The target is a metal-sensitive transcriptional regulator from the TACK group.

Target sequence: MTHHKLPEVEKRLAMIEGHIKGIRKMIADGKKYPEIVHQITAVRASLDGAMGLIIEDLVEGVSQAPHGKRKQATAELKDSLSTIL

Starting binder sequence: SENEEEEDDEAAEAFARATEELKEEDKRRLERLPDRLKEIIIEDSEGGGSDEVELLEEIISLLKILIFRV

The two are predicted to dock like this:
């Protein structure tokens, strides 16, 4: 019941895939390292944004958890955040 | 060798622009989550034992780090 953001996550991953393909073309075209680093940094931020959508769903999962299961939902949220960091 | 170079540059620039726009939107959405979690704690006034409150405080601290990275 906490999966409303998965379609948007998939769209974000498709965009990231296209972005990475663009970076590979920049490398093939002999672009300089600062330009490539700039683009890779943007991809990293995009991945964090996609993971943020999943974290948003996990936060709502805590709100919707049945009594007695909220502690488990909260631990899952923490575990996911700790993995990101 | 004449006009094909421009298409590759435009694609990379378009992805970079889309990334910047999403970056601000993502940051705003994440910035709402700490207050949302505090509301969840308050709504359960039978309330979390000290273990749950500590866990949610740790989560809020981690969220702030994520918001900074985005």
């Amino acid at each position: 019941m906490t999966h409303h953001k998965l379609p948007e996550v998939e769209k974000r991953l498709a965009m990231i895939e296209g972005h990475i393909k663009g970076i590979r073309k920049m490398i093939a075209d002999g672009k300089k390292y600062p330009e490539i680093v700039h683009q890779i940094t943007a991809v990293r931020a995009s991945l964090d944004g996609a993971m943020g959508l999943i974290i948003e769903d996990l936060v709502e999962g805590v709100s919707q958890a049945p009594h007695g299961k909220r502690k488990q939902a909260t631990a899952e949220l923490k575990d996911s955040l700790s993995t990101i960091l | 060798s004449e006009n094909e170079e421009e298409e590759d540059d435009e694609a990379a620039e378009a992805f970079a622009r889309a990334t910047e726009e999403l970056k601000e939107e993502d940051k705003r959405r994440l910035e709402r989550l700490p207050d949302r979690l505090k509301e969840i704690i308050i709504e359960d006034s039978e309330g979390g034992g000290s273990d749950e409150v500590e866990l949610l405080e740790e989560i809020i601290s981690l969220l702030k780090i994520l918001i900074f990275r985005v």

All structures here are computed models of target and binder together, and the binding outcomes are predictions from them, not measurements.

## Step 1: position 11

The binder substitution Ala11 to Asp is favored by the calculation, and the variant becomes the parent for the next step. Neither side chain at this loop position makes a steady target contact, so any benefit is probably indirect. Elsewhere, binder Asp8 is no longer near the like-charged target Asp29, and binder Thr19 gains contact with target Ser46.

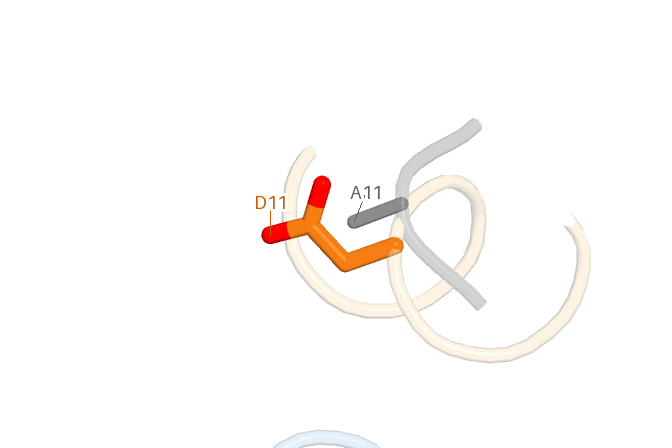
Ala11 to Asp, with no target residue close enough to draw; close-ups show the old side chain in gray, the new in orange and target residues in blue. The close-ups each come from a single predicted structure, whose polar contacts are dashed; a bond that most other predictions lack is treated as absent in the text.

## Step 2: position 5

Changing binder Glu5 to Met leaves predicted binding about the same, and the parent is kept. Neither the acid nor its hydrophobic replacement holds a contact with the target from this loop.

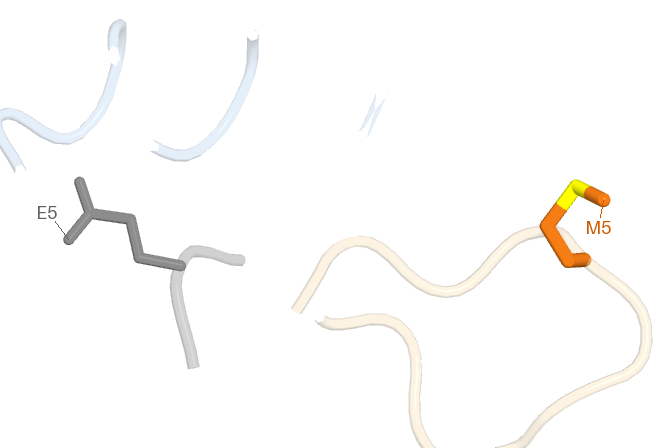
Glu5 to Met, superimposed, with no target residue in range.

## Step 3: positions 22 and 52

With Leu22 to Gln and Glu52 to Leu, the binder is expected to be stronger, and both are carried forward. Gln22 rests against target Arg12, as the leucine did. Glu52 only grazed target Arg70 in the parent, whereas Leu52 lies against the target's Arg70, Lys71 and Thr74. Arginine and lysine have hydrocarbon stems that can suit a leucine, although neither substitution is tested alone.

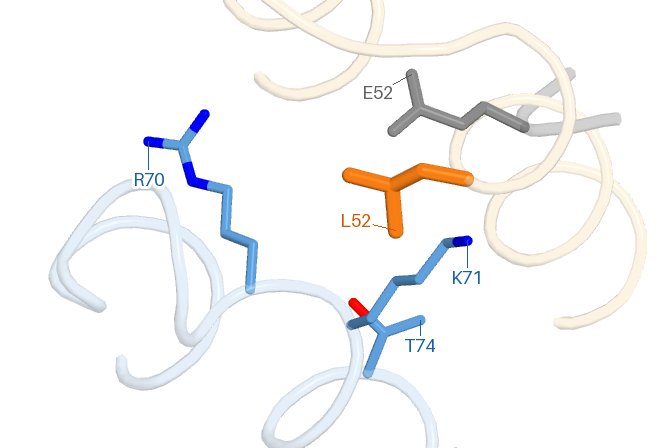
Glu52 to Leu beside target Arg70, Lys71 and Thr74.

## Step 4: positions 26 and 43

Asp26 to Glu together with Glu43 to Gly gives a much weaker predicted binder, and the parent stands. Binder Asp26 formed a salt bridge with target Arg12. The longer glutamate still touches target Gly49, but loses that bridge and sits near the like-charged target Glu56. Gly43 gives up only a marginal contact with target Ser63, yet glycine may also loosen the first helix, so both changes could contribute.

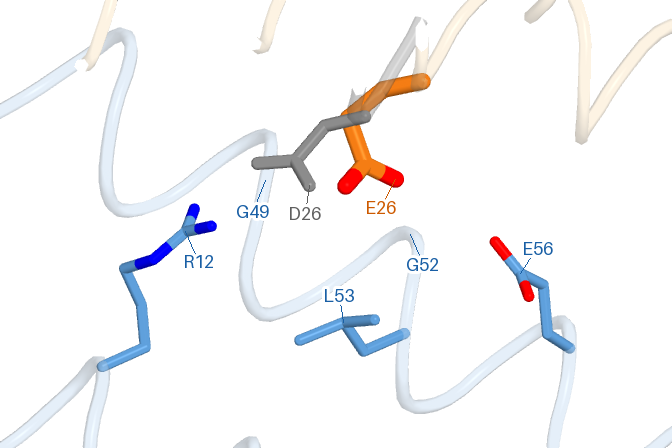
Asp26 to Glu among target Arg12, Gly49, Gly52, Leu53 and Glu56.

## Step 5: positions 14, 22 and 40

The calculation favors the combination of Ala14 to Arg, Gln22 to Arg and Ile40 to Val, which becomes the parent. Binder Val40 keeps the isoleucine's contact with target Ser63 and adds target Arg70. Position 14 has no steady partner before or after, and binder Arg22 brings a positive charge close to target Arg12, ordinarily a liability. These contacts do not clearly explain the gain.

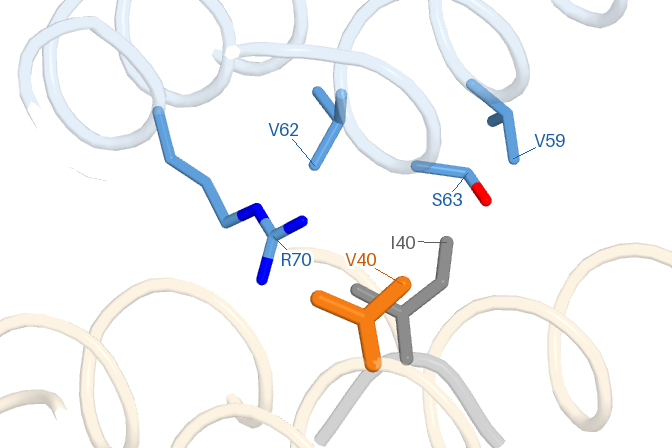
Ile40 to Val with target Val59, Val62, Ser63 and Arg70.

## Step 6: position 4

Binder Glu4 to Val makes little difference to the calculation and is not retained. Neither residue engages the target steadily, and binder Leu52 loses its contact with target Lys71 at no apparent cost.

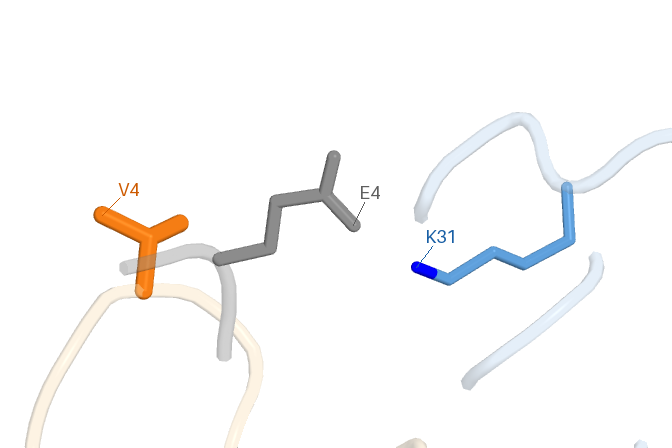
Glu4 to Val near target Lys31.

## Step 7: position 55

A binder carrying Leu55 to Phe is expected to be about as strong as the parent, which stays in place. The ring preserves the leucine's contacts with target Thr74 and Lys78 and also reaches target Ala75. This site appears to have room for extra bulk without rewarding it.

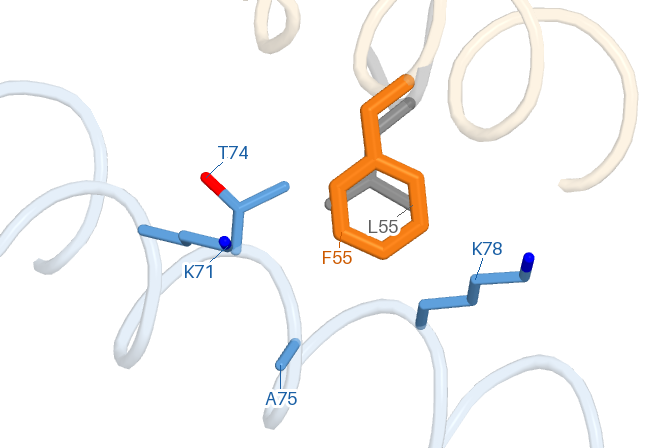
Leu55 to Phe against target Lys71, Thr74, Ala75 and Lys78.

## Step 8: positions 40 and 52

Val40 to Glu, paired with Leu52 to Gln, is disfavored by the calculation and dropped. Binder Glu40 forms a hydrogen bond to target Ser63 and a salt bridge with target Arg70. Binder Gln52 hydrogen-bonds to target Thr74 but loses the leucine's packing against target Arg70 and Lys71. The new polar interactions may not repay the lost nonpolar contact and the cost of shedding water.

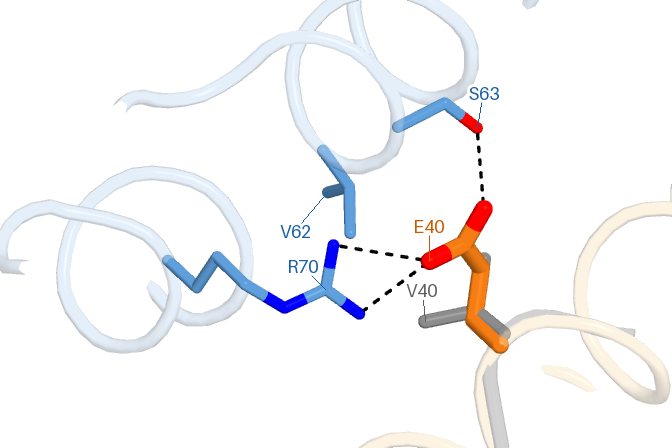
Val40 to Glu beside target Val62, Ser63 and Arg70.

## Step 9: positions 58 and 62

Combining Glu58 to Lys with Leu62 to Asn is expected to make a far weaker binder, so the parent remains. The charge reversal removes a salt bridge with target Lys78, and the asparagine abandons the hydrophobic contacts with target Leu81 and Leu85. Neither new residue finds a steady partner, and the binder shifts on the target. Either loss could account for the result.

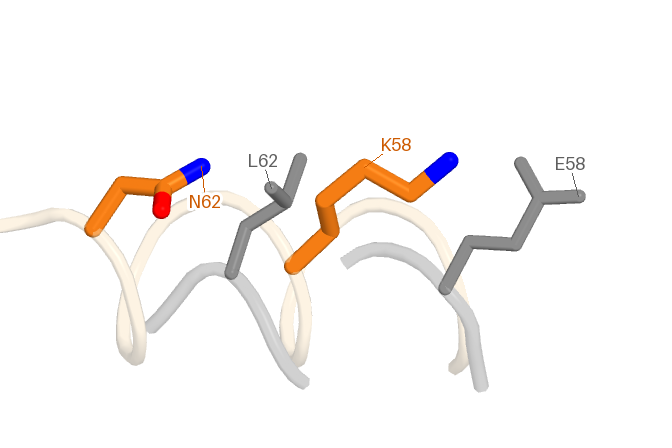
Leu62 to Asn and Glu58 to Lys, superimposed, with no target residue in range.

## Step 10: position 62

On its own, binder Leu62 to Val is strongly disfavored by the calculation and is discarded. Valine still touches target Leu81 and Leu85 and adds target Ile84, but binder Leu37 loses target Val59 and binder Asp26 loses target Gly49. The shorter, β-branched side chain may seat the helices differently, which suggests that shape matters here as well as hydrophobicity.

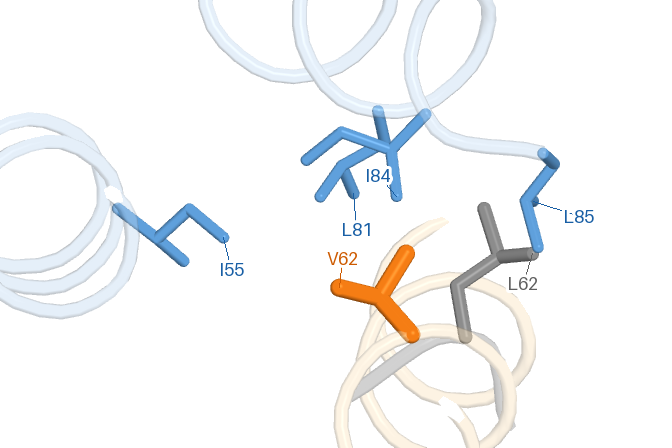
Leu62 to Val, superimposed, with target Ile55, Leu81, Ile84 and Leu85.

## Step 11: positions 26 and 69

The variant with Asp26 to Gly and Arg69 to Ala is expected to be a much weaker binder and does not replace the parent. No reliable arrangement of the complex emerges, so its contacts cannot be read. It lacks both the carboxylate that paired with target Arg12 and the long side chain that lay against target Leu85.

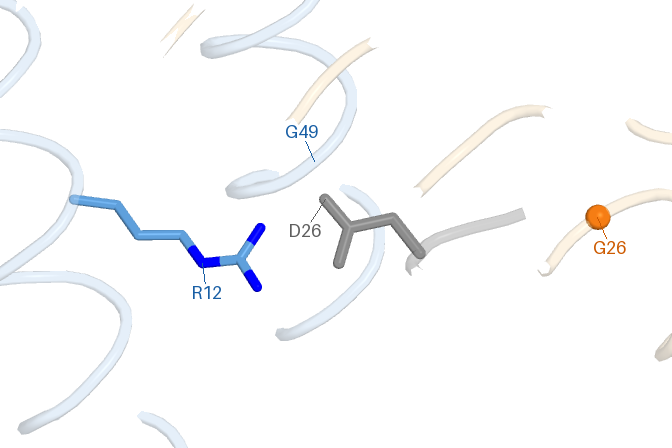
Asp26 to Gly, overlaid on the parent complex, with target Arg12 and Gly49.

## Step 12: positions 26 and 37

Asp26 to Ser with Leu37 to Phe is heavily disfavored by the calculation, and the parent is retained. Again the binder's placement is too uncertain to interpret. Serine cannot form the salt bridge with target Arg12, and phenylalanine may be too large where leucine met target Val59. Every variant lacking binder Asp26 has fared poorly, though each carries a second substitution.

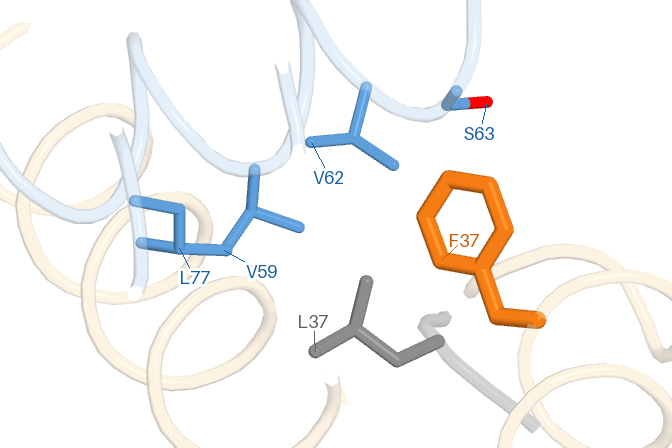
Leu37 to Phe, overlaid on the parent complex, with target Val59, Val62, Ser63 and Leu77.

## Step 13: positions 12 and 22

Introducing Ala12 to Tyr and Arg22 to Gln yields a weaker predicted binder, and neither is kept. Binder Ala12 sat against target Gly22, whereas the tyrosine meets target Met26. Gln22 touches target Arg12 without the charge repulsion. However, binder Phe15 loses target Met15, and binder Thr19 loses target Ala45 and its hydrogen bond to target Ser46. The bulky ring may displace this end of the helix.

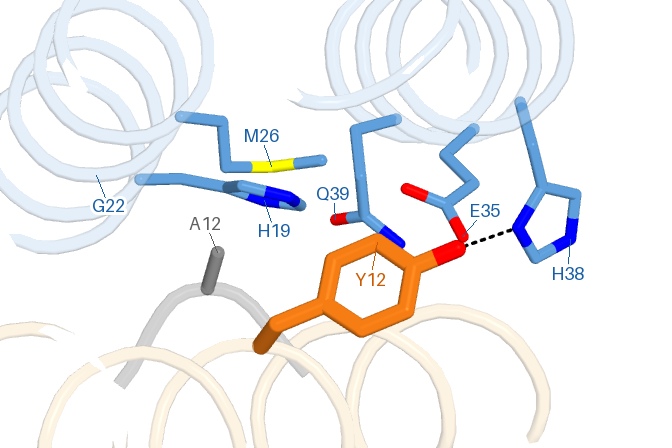
Ala12 to Tyr near target His19, Gly22, Met26 and Gln39.

## Step 14: positions 33 and 36

The calculation neither favors nor disfavors Leu33 to Ala with Arg36 to Val, and the parent is unchanged. Binder Ala33 keeps target Val59 but loses target Ile55 and Glu56. Binder Val36 trades salt bridges with target Glu56 and Glu60 for contact with the same Val59. New packing, including binder Leu37 against target Val62, may offset the losses.

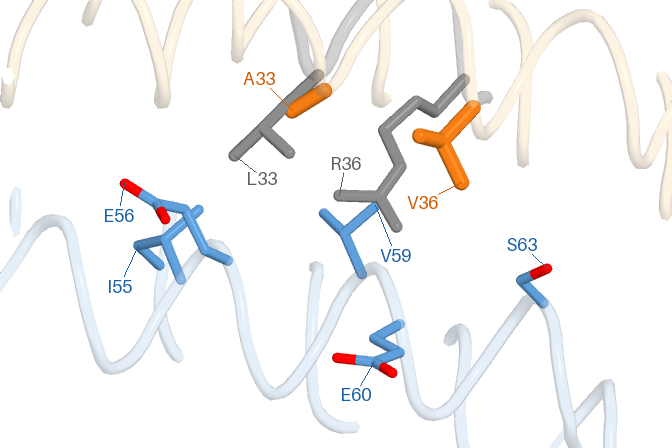
Arg36 to Val and Leu33 to Ala facing target Ile55, Glu56, Val59 and Glu60.

## Step 15: positions 44 and 55

Asp44 to Glu and Leu55 to Thr together give a binder expected to be stronger, and it becomes the parent. Binder Glu44 keeps the salt bridge with target Arg70 and, being longer, also packs against it. Binder Thr55 retains target Thr74 while releasing target Lys78. In addition, binder Glu43 now pairs with target Arg70, and binder Leu37 reaches target Leu77. Closer engagement of the arginine is a plausible cause, but the substitutions are not separated.

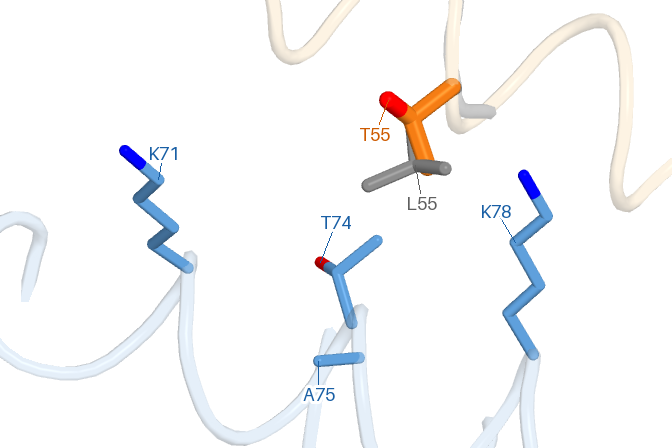
Leu55 to Thr beside target Lys71, Thr74, Ala75 and Lys78.

## Step 16: positions 18, 29 and 62

The set of Ala18 to Leu, Arg29 to Asp and Leu62 to Ile is disfavored by the calculation and set aside. Binder Leu18 makes fuller contact with target Met15. Binder Asp29 escapes the repulsion from target Arg12, but loses packing against target Leu53 and Glu56 and puts a negative charge beside that glutamate. Binder Ile62 keeps target Leu81 and Leu85, though it is β-branched like the earlier valine. Both the charge and the branching could be responsible.

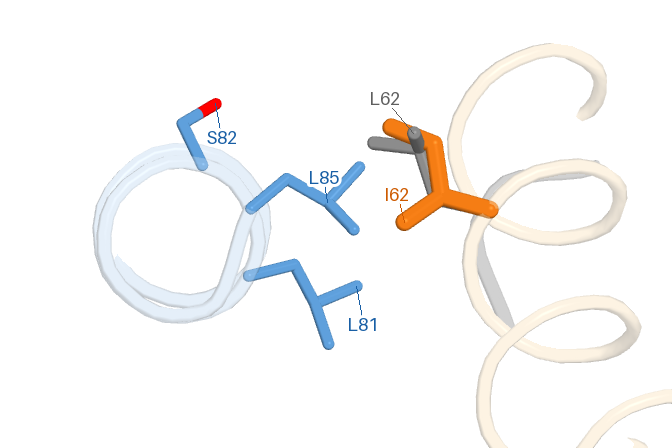
Leu62 to Ile with target Leu81, Ser82 and Leu85.

## Step 17: positions 19 and 68

Predicted binding is essentially unchanged by Thr19 to Ala with Phe68 to Lys, so the parent is kept. Binder Thr19 contacted target Ala45 and hydrogen-bonded to target Ser46, while alanine only brushes target Ala42 and Ser46. Position 68 has no steady partner in either form. The hydrogen bond therefore seems dispensable in this setting.

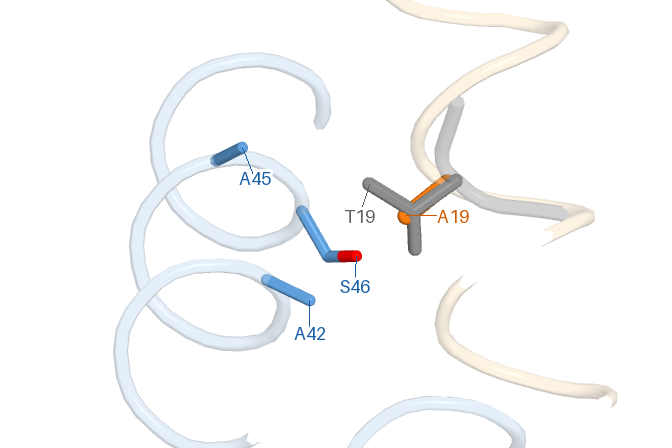
Thr19 to Ala near target Ala42, Ala45 and Ser46.

## What the predictions favor

The best design is that of step 15, which has a confidently modeled interface and is expected to be a far stronger binder than the start. It differs by Asp11, Arg14, Arg22, Val40, Glu44, Leu52 and Thr55.

Final binder sequence: SENEEEEDDEDAERFARATEERKEEDKRRLERLPDRLKEVIIEESEGGGSDLVETLEEIISLLKILIFRV

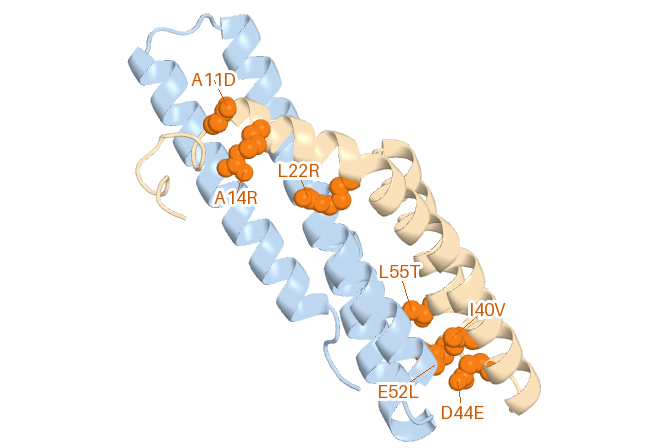
The final complex, with the target in pale blue, the binder in pale orange and the side chains that differ from the start as orange spheres.

The predictions favor a hydrophobic core in which binder Leu37, Ile59 and Leu62 cover target Val59, Leu77, Leu81 and Leu85. Leucine at position 62 has the clearest support, since valine alone is very costly. Around the core, they favor Asp26 opposite target Arg12, Glu58 opposite target Lys78, and Glu43 and Glu44 at target Arg70, with nonpolar Val40 and Leu52 against that same arginine. Binder positions 4, 5, 19, 55 and 68 appear tolerant, as does shortening 33 and 36 together.

The changes to avoid, beyond valine at 62, are inferred from combined substitutions. They include replacing binder Asp26, placing an acid at 29 beside target Glu56, putting lysine at 58 or asparagine or isoleucine at 62, adding aromatic bulk at 12 or 37, and making both 40 and 52 polar.